# Mutational analysis of a nanobody designed against RelE

The target is the bacterial addiction module toxin RelE.

Target sequence: MSYRIIPADNFSRELKRLTKKYPSLKEEIKEISNILLNKPKTGTPIGHGCYKVRLSTPDKPGGKSKGFRLITYIVSKKEIIFLLSIYDKSEVSTLKDWEIKLIIKELDNIIV

Starting nanobody, numbered sequentially along the chain: QVQLVESGGGLVQPGGSLRLSCVASGFTSSGYDLNWVGWFRQAPGKEREGLSLINSGRRVATSYSDSVKGRFTISRDNAKNTVYLQMNSLKPEDTAVYYCVANVYTDDSRYLYWGQGTQVTVSS

The two are predicted to dock like this:
């Protein structure tokens, strides 16, 4: 297996907040991480090497359409899958696209 | 007490420059996790428009809207808890109330805090 998963600081912060409300979300992240290691480009492409993955958890009713979104950033040359952001779809603001672009900019400053 | 206070607005001629400041207080001392600070503006009769964001992490990252890229520069001085917006080559279309906005996480919530705003007027 060649890819490795790196959670961005923003993702870790968001996951910590969400798991207080939805404890089973941590297990869902473990499960999607195993899928991503086998199929890095899982989900819907949203540009700039990013994918949007829909997740659900028993702790939040409404299924995947009303659940969570995981944003990944794939750097194929380095074989890295960044977990950029995870958010509750019902809480998404009009600013999310700008927030994602900011996180990518942070990571591009690090990637050699 | 969490506060955002903008300053530096005023009247300027086209082609001129202004530097806005936003002092953010009470965030880190209160244990809140500050994620990013940004500048937005609202001209009369228009919707609020995002201009620029800067992260609060140890490595600086910034983002700009196309309408101001190349003319405006966002920066920060963490020792002063201050975020700046340097505005150059100002145009009459830049006339608006400018707002500082902070995105903050707590253990159980995410908040946007808005400042009171500062007026920028660009006219001859």
């Amino acid at each position: 297996m060649s890819y490795r998963i790196i959670p961005a600081d923003n993702f870790s912060r968001e996951l910590k907040r969400l798991t207080k409300k939805y404890p089973s979300l941590k297990e869902e992240i473990k499960e999607i991480s195993n899928i991503l290691l086998n199929k890095p480009k899982t989900g819907t492409p949203i540009g700039h090497g990013c994918y949007k993955v829909r997740l659900s958890t028993p702790d939040k009713p409404g299924g995947k359409s009303k659940g969570f979104r995981l944003i990944t950033y794939i750097v194929s040359k380095k074989e890295i899958i960044f977990l950029l952001s995870i958010y509750d779809k019902s809480e998404v603001s009009t600013l999310k696209d700008w927030e994602i672009k900011l996180i990518i900019k942070e990571l591009d400053n690090i990637i050699v | 007490q969490v506060q955002l206070v903008e300053s530096g607005g005023g009247l300027v001629q086209p082609g001129g420059s202004l530097r806005l400041s936003c002092v953010a207080s009470g965030f880190t001392s209160s244990g809140y996790d500050l994620n990013w600070v940004g500048w937005f503006r609202q001209a009369p009769g228009k919707e609020r428009e995002g201009l620029s964001l800067i992260n609060s992490g140890r490595r600086v990252a910034t983002s700009y809207s196309d309408s101001v890229k190349g003319r405006f520069t966002i920066s920060r001085d963490n020792a002063k808890n201050t975020v700046y917006l340097q505005m150059n080559s100002l145009k009459p279309e830049d006339t608006a109330v400018y707002y500082c906005v902070a995105n903050v996480y707590t253990d159980d919530s995410r908040y946007l805090y808005w400042g009171q705003g500062t007026q920028v007027t660009v006219s001859s």

All structures and binding outcomes described here are computational predictions, and none has been measured experimentally.

## 1. S56G, R59V and L112D

The predicted effect of S56G, R59V and L112D on binding is neutral. Binder position 56, in CDR2, has no stable target contact before or after. Nearby, V59 packs against target I110, whereas arginine only grazes N109 and I110. In CDR3, aspartate gives up the nonpolar contact between L112 and target L95. Binder T62 gains a backbone hydrogen bond to target K105, and binder N55 stops packing against target E106. These changes may offset one another, and the starting design remains the current lead.

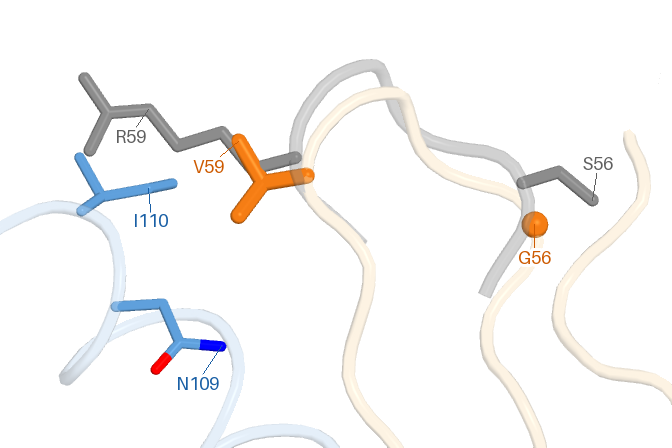
R59V and S56G with target N109 and I110, showing old side chains in gray, new ones in orange and target residues in blue. Each close-up shows one of several predicted models, with close polar atoms joined by dashes; some don't hold up in repeat predictions, and the text doesn't count them.

## 2. D33E and N103F

If D33E and N103F are applied, binding is predicted to go down. In the current lead, D33 of CDR1 forms a salt bridge with target R13, and N103 of CDR3 lightly touches target E99. The variant cannot be placed reliably, so its contacts are unknown. Glutamate keeps the charge, while phenylalanine may be too bulky at 103, but neither mutation is tested alone. The pair is dropped.

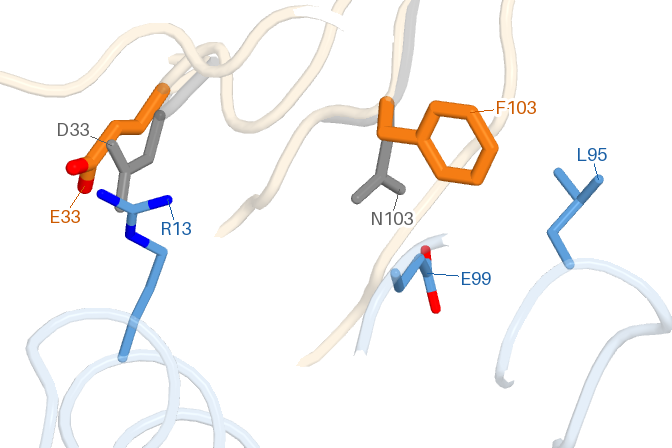
D33E and N103F superimposed on the earlier pose, with target R13, L95 and E99.

## 3. N35W and R110Y

For the N35W and R110Y variant, predicted affinity falls relative to the current lead. Beforehand, binder N35 hydrogen-bonds to target R13, and binder R110 forms a salt bridge with target E99 while lying near the like-charged K96. No dependable binding mode emerges afterward. Large rings may fit these polar sites poorly, although their separate effects are unresolved. Neither is kept.

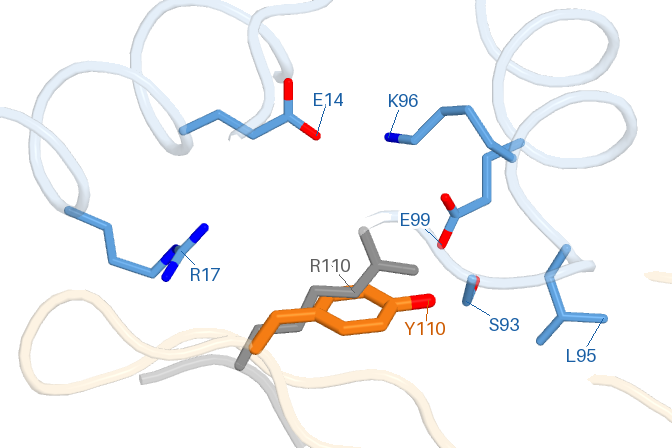
R110Y superimposed on the earlier pose, with target residues including E14, K96 and E99.

## 4. R58P

By the model's reckoning, the R58P variant is about as good a binder as the current lead. Neither side chain at this CDR2 position contacts the target consistently, which may explain the tolerance. Binder T106 gains a backbone hydrogen bond to target R17 without evident benefit, and the current lead is unchanged.

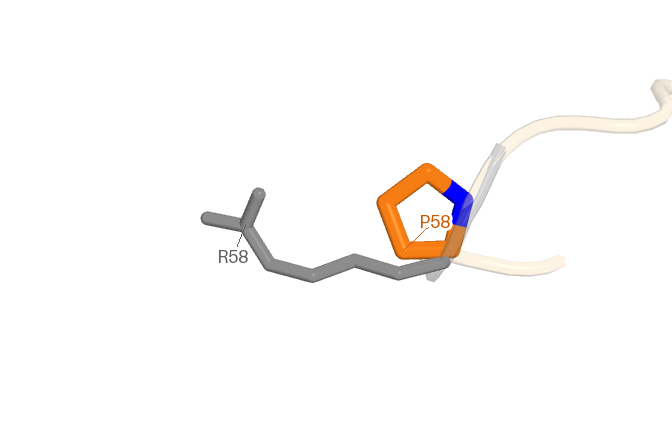
R58P, with no target residue close enough to draw.

## 5. Y105W and R110E

The computed binding call for Y105W with R110E is no change. In CDR3, W105 preserves tyrosine's packing against target R13 and E14 but loses the R17 contact and the hydrogen bond to E14. Charge reversal at binder position 110 turns the salt bridge with target E99 into a pairing of like charges. Binder D33 and N35 lose their polar links to target R13, while binder D108 gains a salt bridge with target K20. The contacts do not readily explain why these losses are tolerated. Neither mutation is adopted.

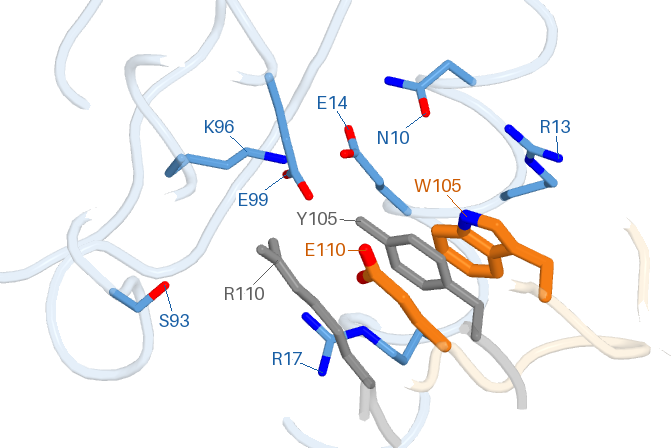
Y105W and R110E with target residues including R13, E14, R17 and E99.

## 6. D33E, N35V and D107P

The modelled effect of D33E, N35V and D107P on binding is positive. The longer binder E33 retains the salt bridge with target R13 and also packs against it, while V35 replaces a hydrogen bond to that arginine with packing. Binder P107 only brushes target K20, aspartate's former salt-bridge partner. Elsewhere, binder Y105 stops packing against target E14, and binder R110 no longer lies near target K96.

Arginine offers a hydrocarbon stem as well as a charge, so fuller enclosure of target R13 is a plausible reason, though no single mutation can be credited. This variant becomes the current lead.

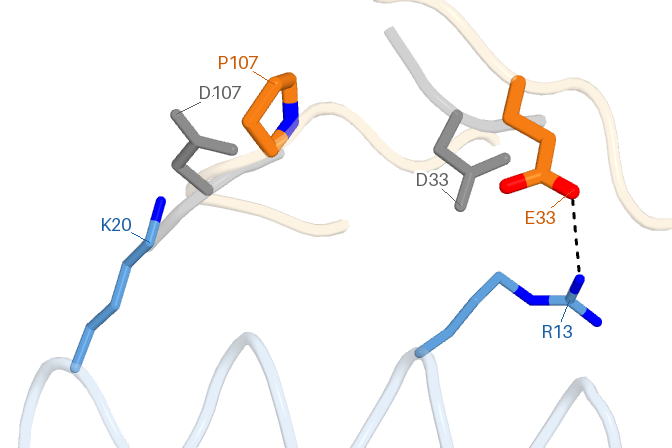
D107P and D33E with target R13 and K20.

## 7. T62Y

If T62Y is applied, binding is expected to go down sharply. Binder T62, in CDR2, makes only glancing contact with target L102 and K105, and the tyrosine variant has no reliable placement. A lightly contacting position may still lack room for a large ring. Threonine is retained.

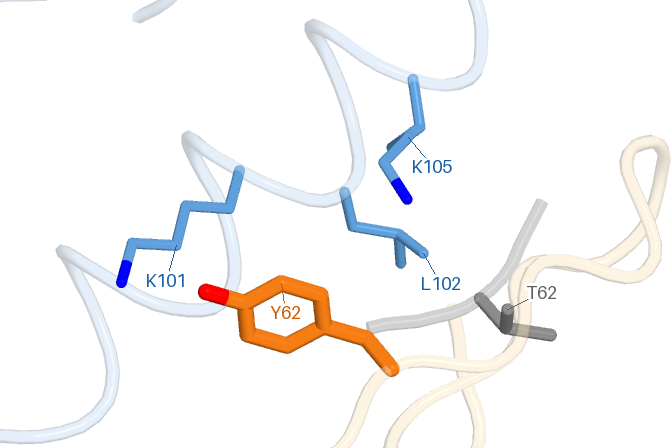
T62Y superimposed on the earlier pose, with target K101, L102 and K105.

## 8. V35Q and N103Y

For the V35Q and N103Y variant, predicted affinity falls steeply. In the current lead, V35 rests against target R13 and N103 grazes target E99. The variant's own contacts are uncertain. As in trial 2, an aromatic residue at binder position 103 accompanies a loss, but replacing compact valine with polar glutamine could also contribute. Both mutations are discarded.

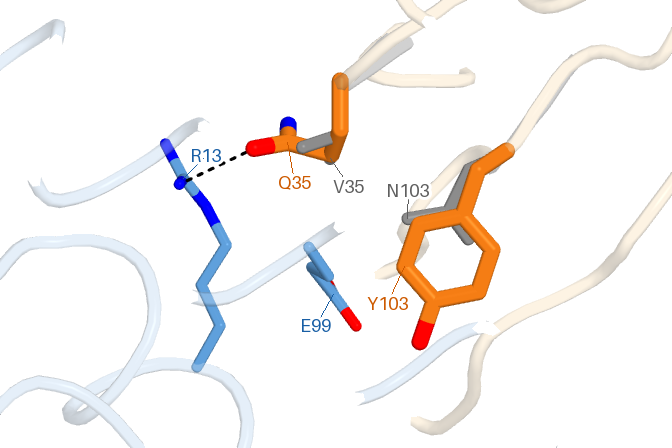
N103Y and V35Q with target R13 and E99.

## 9. Y111V

By the model's reckoning, the Y111V variant binds about as well as the current lead. This CDR3 position makes no persistent target contact with either side chain, suggesting that the ring contributes little to the interface. The mutation is not carried forward.

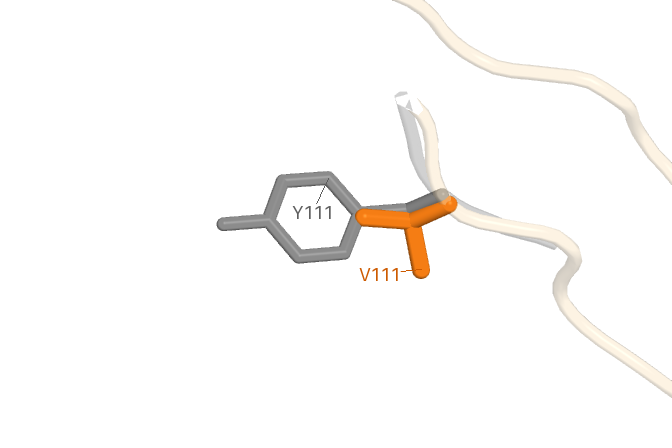
Y111V, with no target residue within drawing range.

## 10. V35N and R58P

The computed binding call for V35N with R58P is a loss. Restoring asparagine at binder position 35 trades packing against target R13 for marginal contact with N10 and R13, while binder position 58 remains disengaged. Binder Y105 gains a hydrogen bond to target N10, but binder R110 again approaches target K96, and binder N55 loses its packing against target E106. Because R58P alone is neutral in trial 4, losing valine is the likelier cause, although the backgrounds differ. The current lead stands.

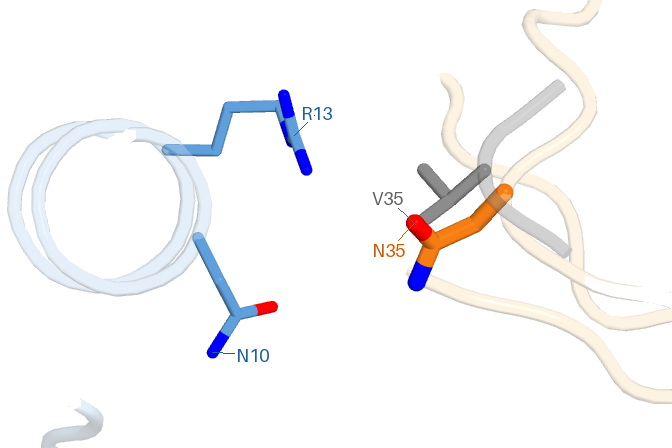
V35N with target N10 and R13.

## 11. S56A

The predicted effect of S56A on binding is neutral. Neither serine nor alanine at this binder position steadily engages the target. As with glycine in trial 1, the hydroxyl appears dispensable, but its removal brings no advantage and S56 stays.

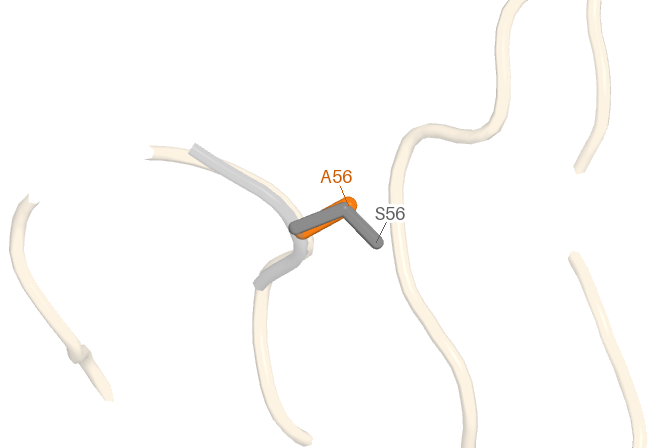
S56A, with no target residue near enough to show.

## 12. L53K, Y105F and R110G

If L53K, Y105F and R110G are applied, predicted binding goes down sharply. In the current lead, L53 packs against target W98 and L102, Y105 lies against target R13, and R110 pairs with target E99. The variant yields no trustworthy complex. It introduces a charge at a hydrophobic contact, removes a hydroxyl and replaces a salt-bridging residue with flexible glycine. Any of these could contribute, and none is retained.

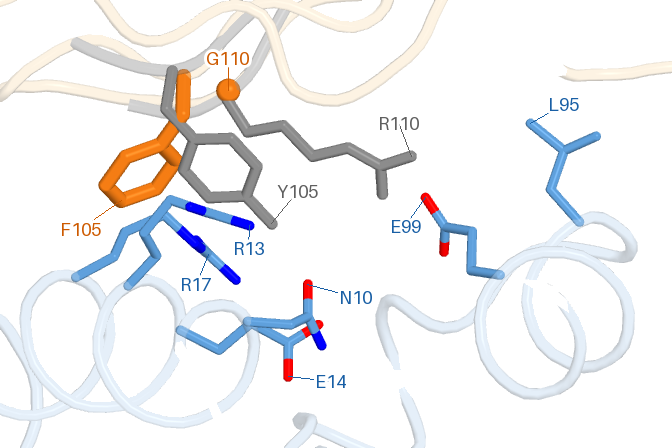
Y105F and R110G superimposed on the earlier pose, with target residues including R13, E14 and E99.

## 13. S109A and L112D

For the S109A and L112D variant, predicted affinity rises greatly. Local changes are small: binder A109 keeps serine's light contact with target R17 and also grazes target E91, while binder D112 loses leucine's faint contact with target L95. Farther away, binder Y105 regains packing and a hydrogen bond with target E14, and binder F40 shifts from target L95 to W98. Packing is lost between binder W36 and target L95, and between binder S65 and target W98.

The gain may therefore reflect a resettling of the interface. L112D also belongs to the neutral combination in trial 1, and neither mutation is isolated. Both enter the current lead.

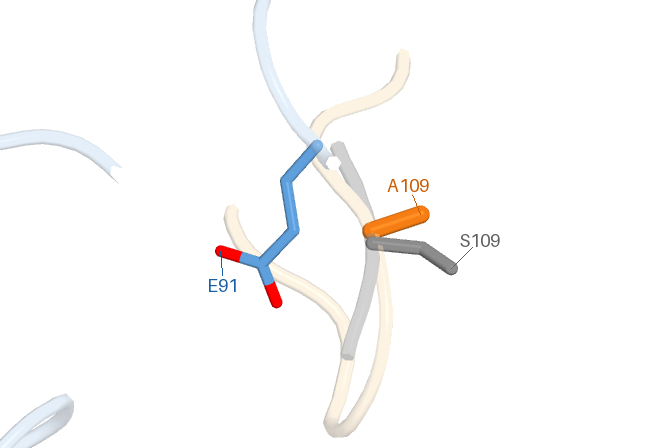
S109A with target E91, the previous binder being superimposed on the new pose.

## 14. L53T

By the model's reckoning, the L53T variant is a far weaker binder than the current lead. Leucine at this CDR2 position spans target W98 and L102, whereas the shorter, more polar threonine reaches only W98. Binder W36 moves from target L102 to W98, and binder F40 loses its contact with that tryptophan. New packing between binder A61 and target L102 apparently fails to compensate. This hydrophobic patch seems to need leucine's nonpolar bulk, and L53 is kept.

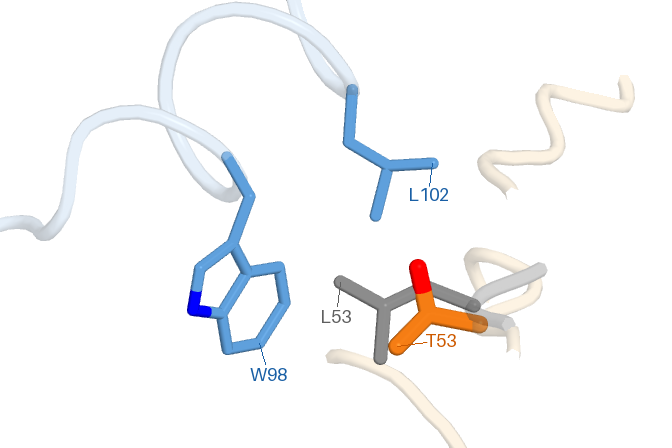
L53T with target W98 and L102.

## 15. R58P

The computed binding call for R58P on the current lead is a gain. Both side chains only skim target D9, so direct contact does not explain the result. Binder L34 gains a backbone hydrogen bond to target R13, while binder N55 loses its hydrogen bond to target E106. Proline restricts the backbone and may favor a CDR2 shape useful in this background, given that it brings no gain in trial 4. The mutation is carried forward.

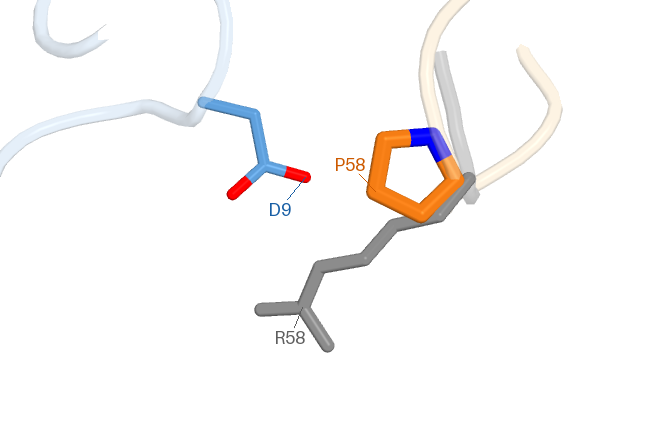
R58P with target D9.

## 16. W36K and T62W

The predicted effect of W36K and T62W on binding is strongly negative. Binder K36 still packs against target L102, but loses tryptophan's hydrogen bond to target E99 and forms no salt bridge in its place. Binder W62, like threonine, only grazes target L102 and K105. At target R13, the packing of binder E33 and the backbone hydrogen bond of L34 disappear. Binder N55 shifts from target L102 to E106, and binder R59 gains packing against target N109. Either mutation could be responsible, particularly since T62Y alone is damaging, and both are dropped.

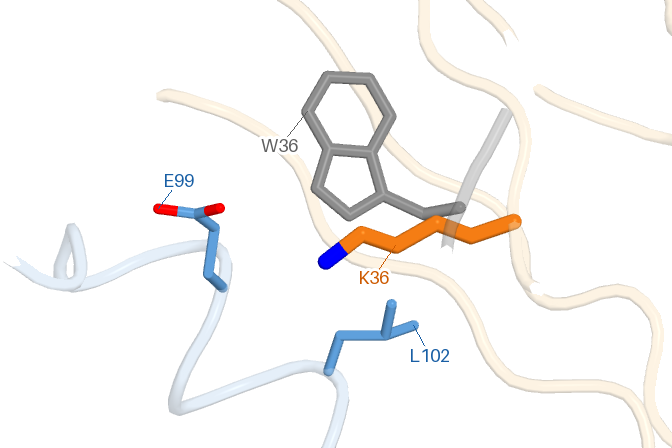
W36K with target E99 and L102.

## Final design and interface preferences

The best design is the trial 15 variant, carrying D33E, N35V, R58P, D107P, S109A and L112D. It is predicted to bind far better than the starting nanobody, and its interface is modelled with confidence.

Final sequence: QVQLVESGGGLVQPGGSLRLSCVASGFTSSGYELVWVGWFRQAPGKEREGLSLINSGPRVATSYSDSVKGRFTISRDNAKNTVYLQMNSLKPEDTAVYYCVANVYTPDARYDYWGQGTQVTVSS

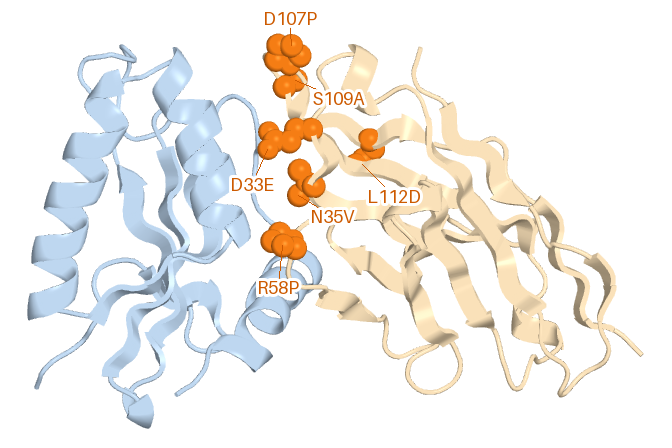
The final complex, with the target in pale blue, the binder in pale orange and side chains that differ from the start as orange spheres.

The predictions favor a binder that engages two helical regions of RelE. Around target W98 and L102, they favor largely nonpolar coverage from binder W36, F40, L53 and A61, supported by N55 and S63, with W36 also hydrogen-bonding to target E99. Leucine at 53 has the clearest individual support.

Around target R13, E14 and R17, they favor packing combined with polar bonds. Acidic E33, compact V35 and the L34 backbone of the binder surround target R13. Aromatic binder Y105 lies against target E14 and R17 and hydrogen-bonds to the former, while binder T106 and P107 make backbone hydrogen bonds to the latter. Binder R59 pairs with target D9, and binder R110 with target E14 and E99, although earlier combinations tolerate replacing either arginine.

The predictions also favor A109 together with D112 in the binder, and proline at 58 in that background, despite their slight or absent target contacts. They argue against a short polar residue at binder position 53 and large rings at 62. Less certainly, because these mutations occur only in combinations, they disfavor aromatics at 103, lysine at 36 or 53, and replacement of valine at 35.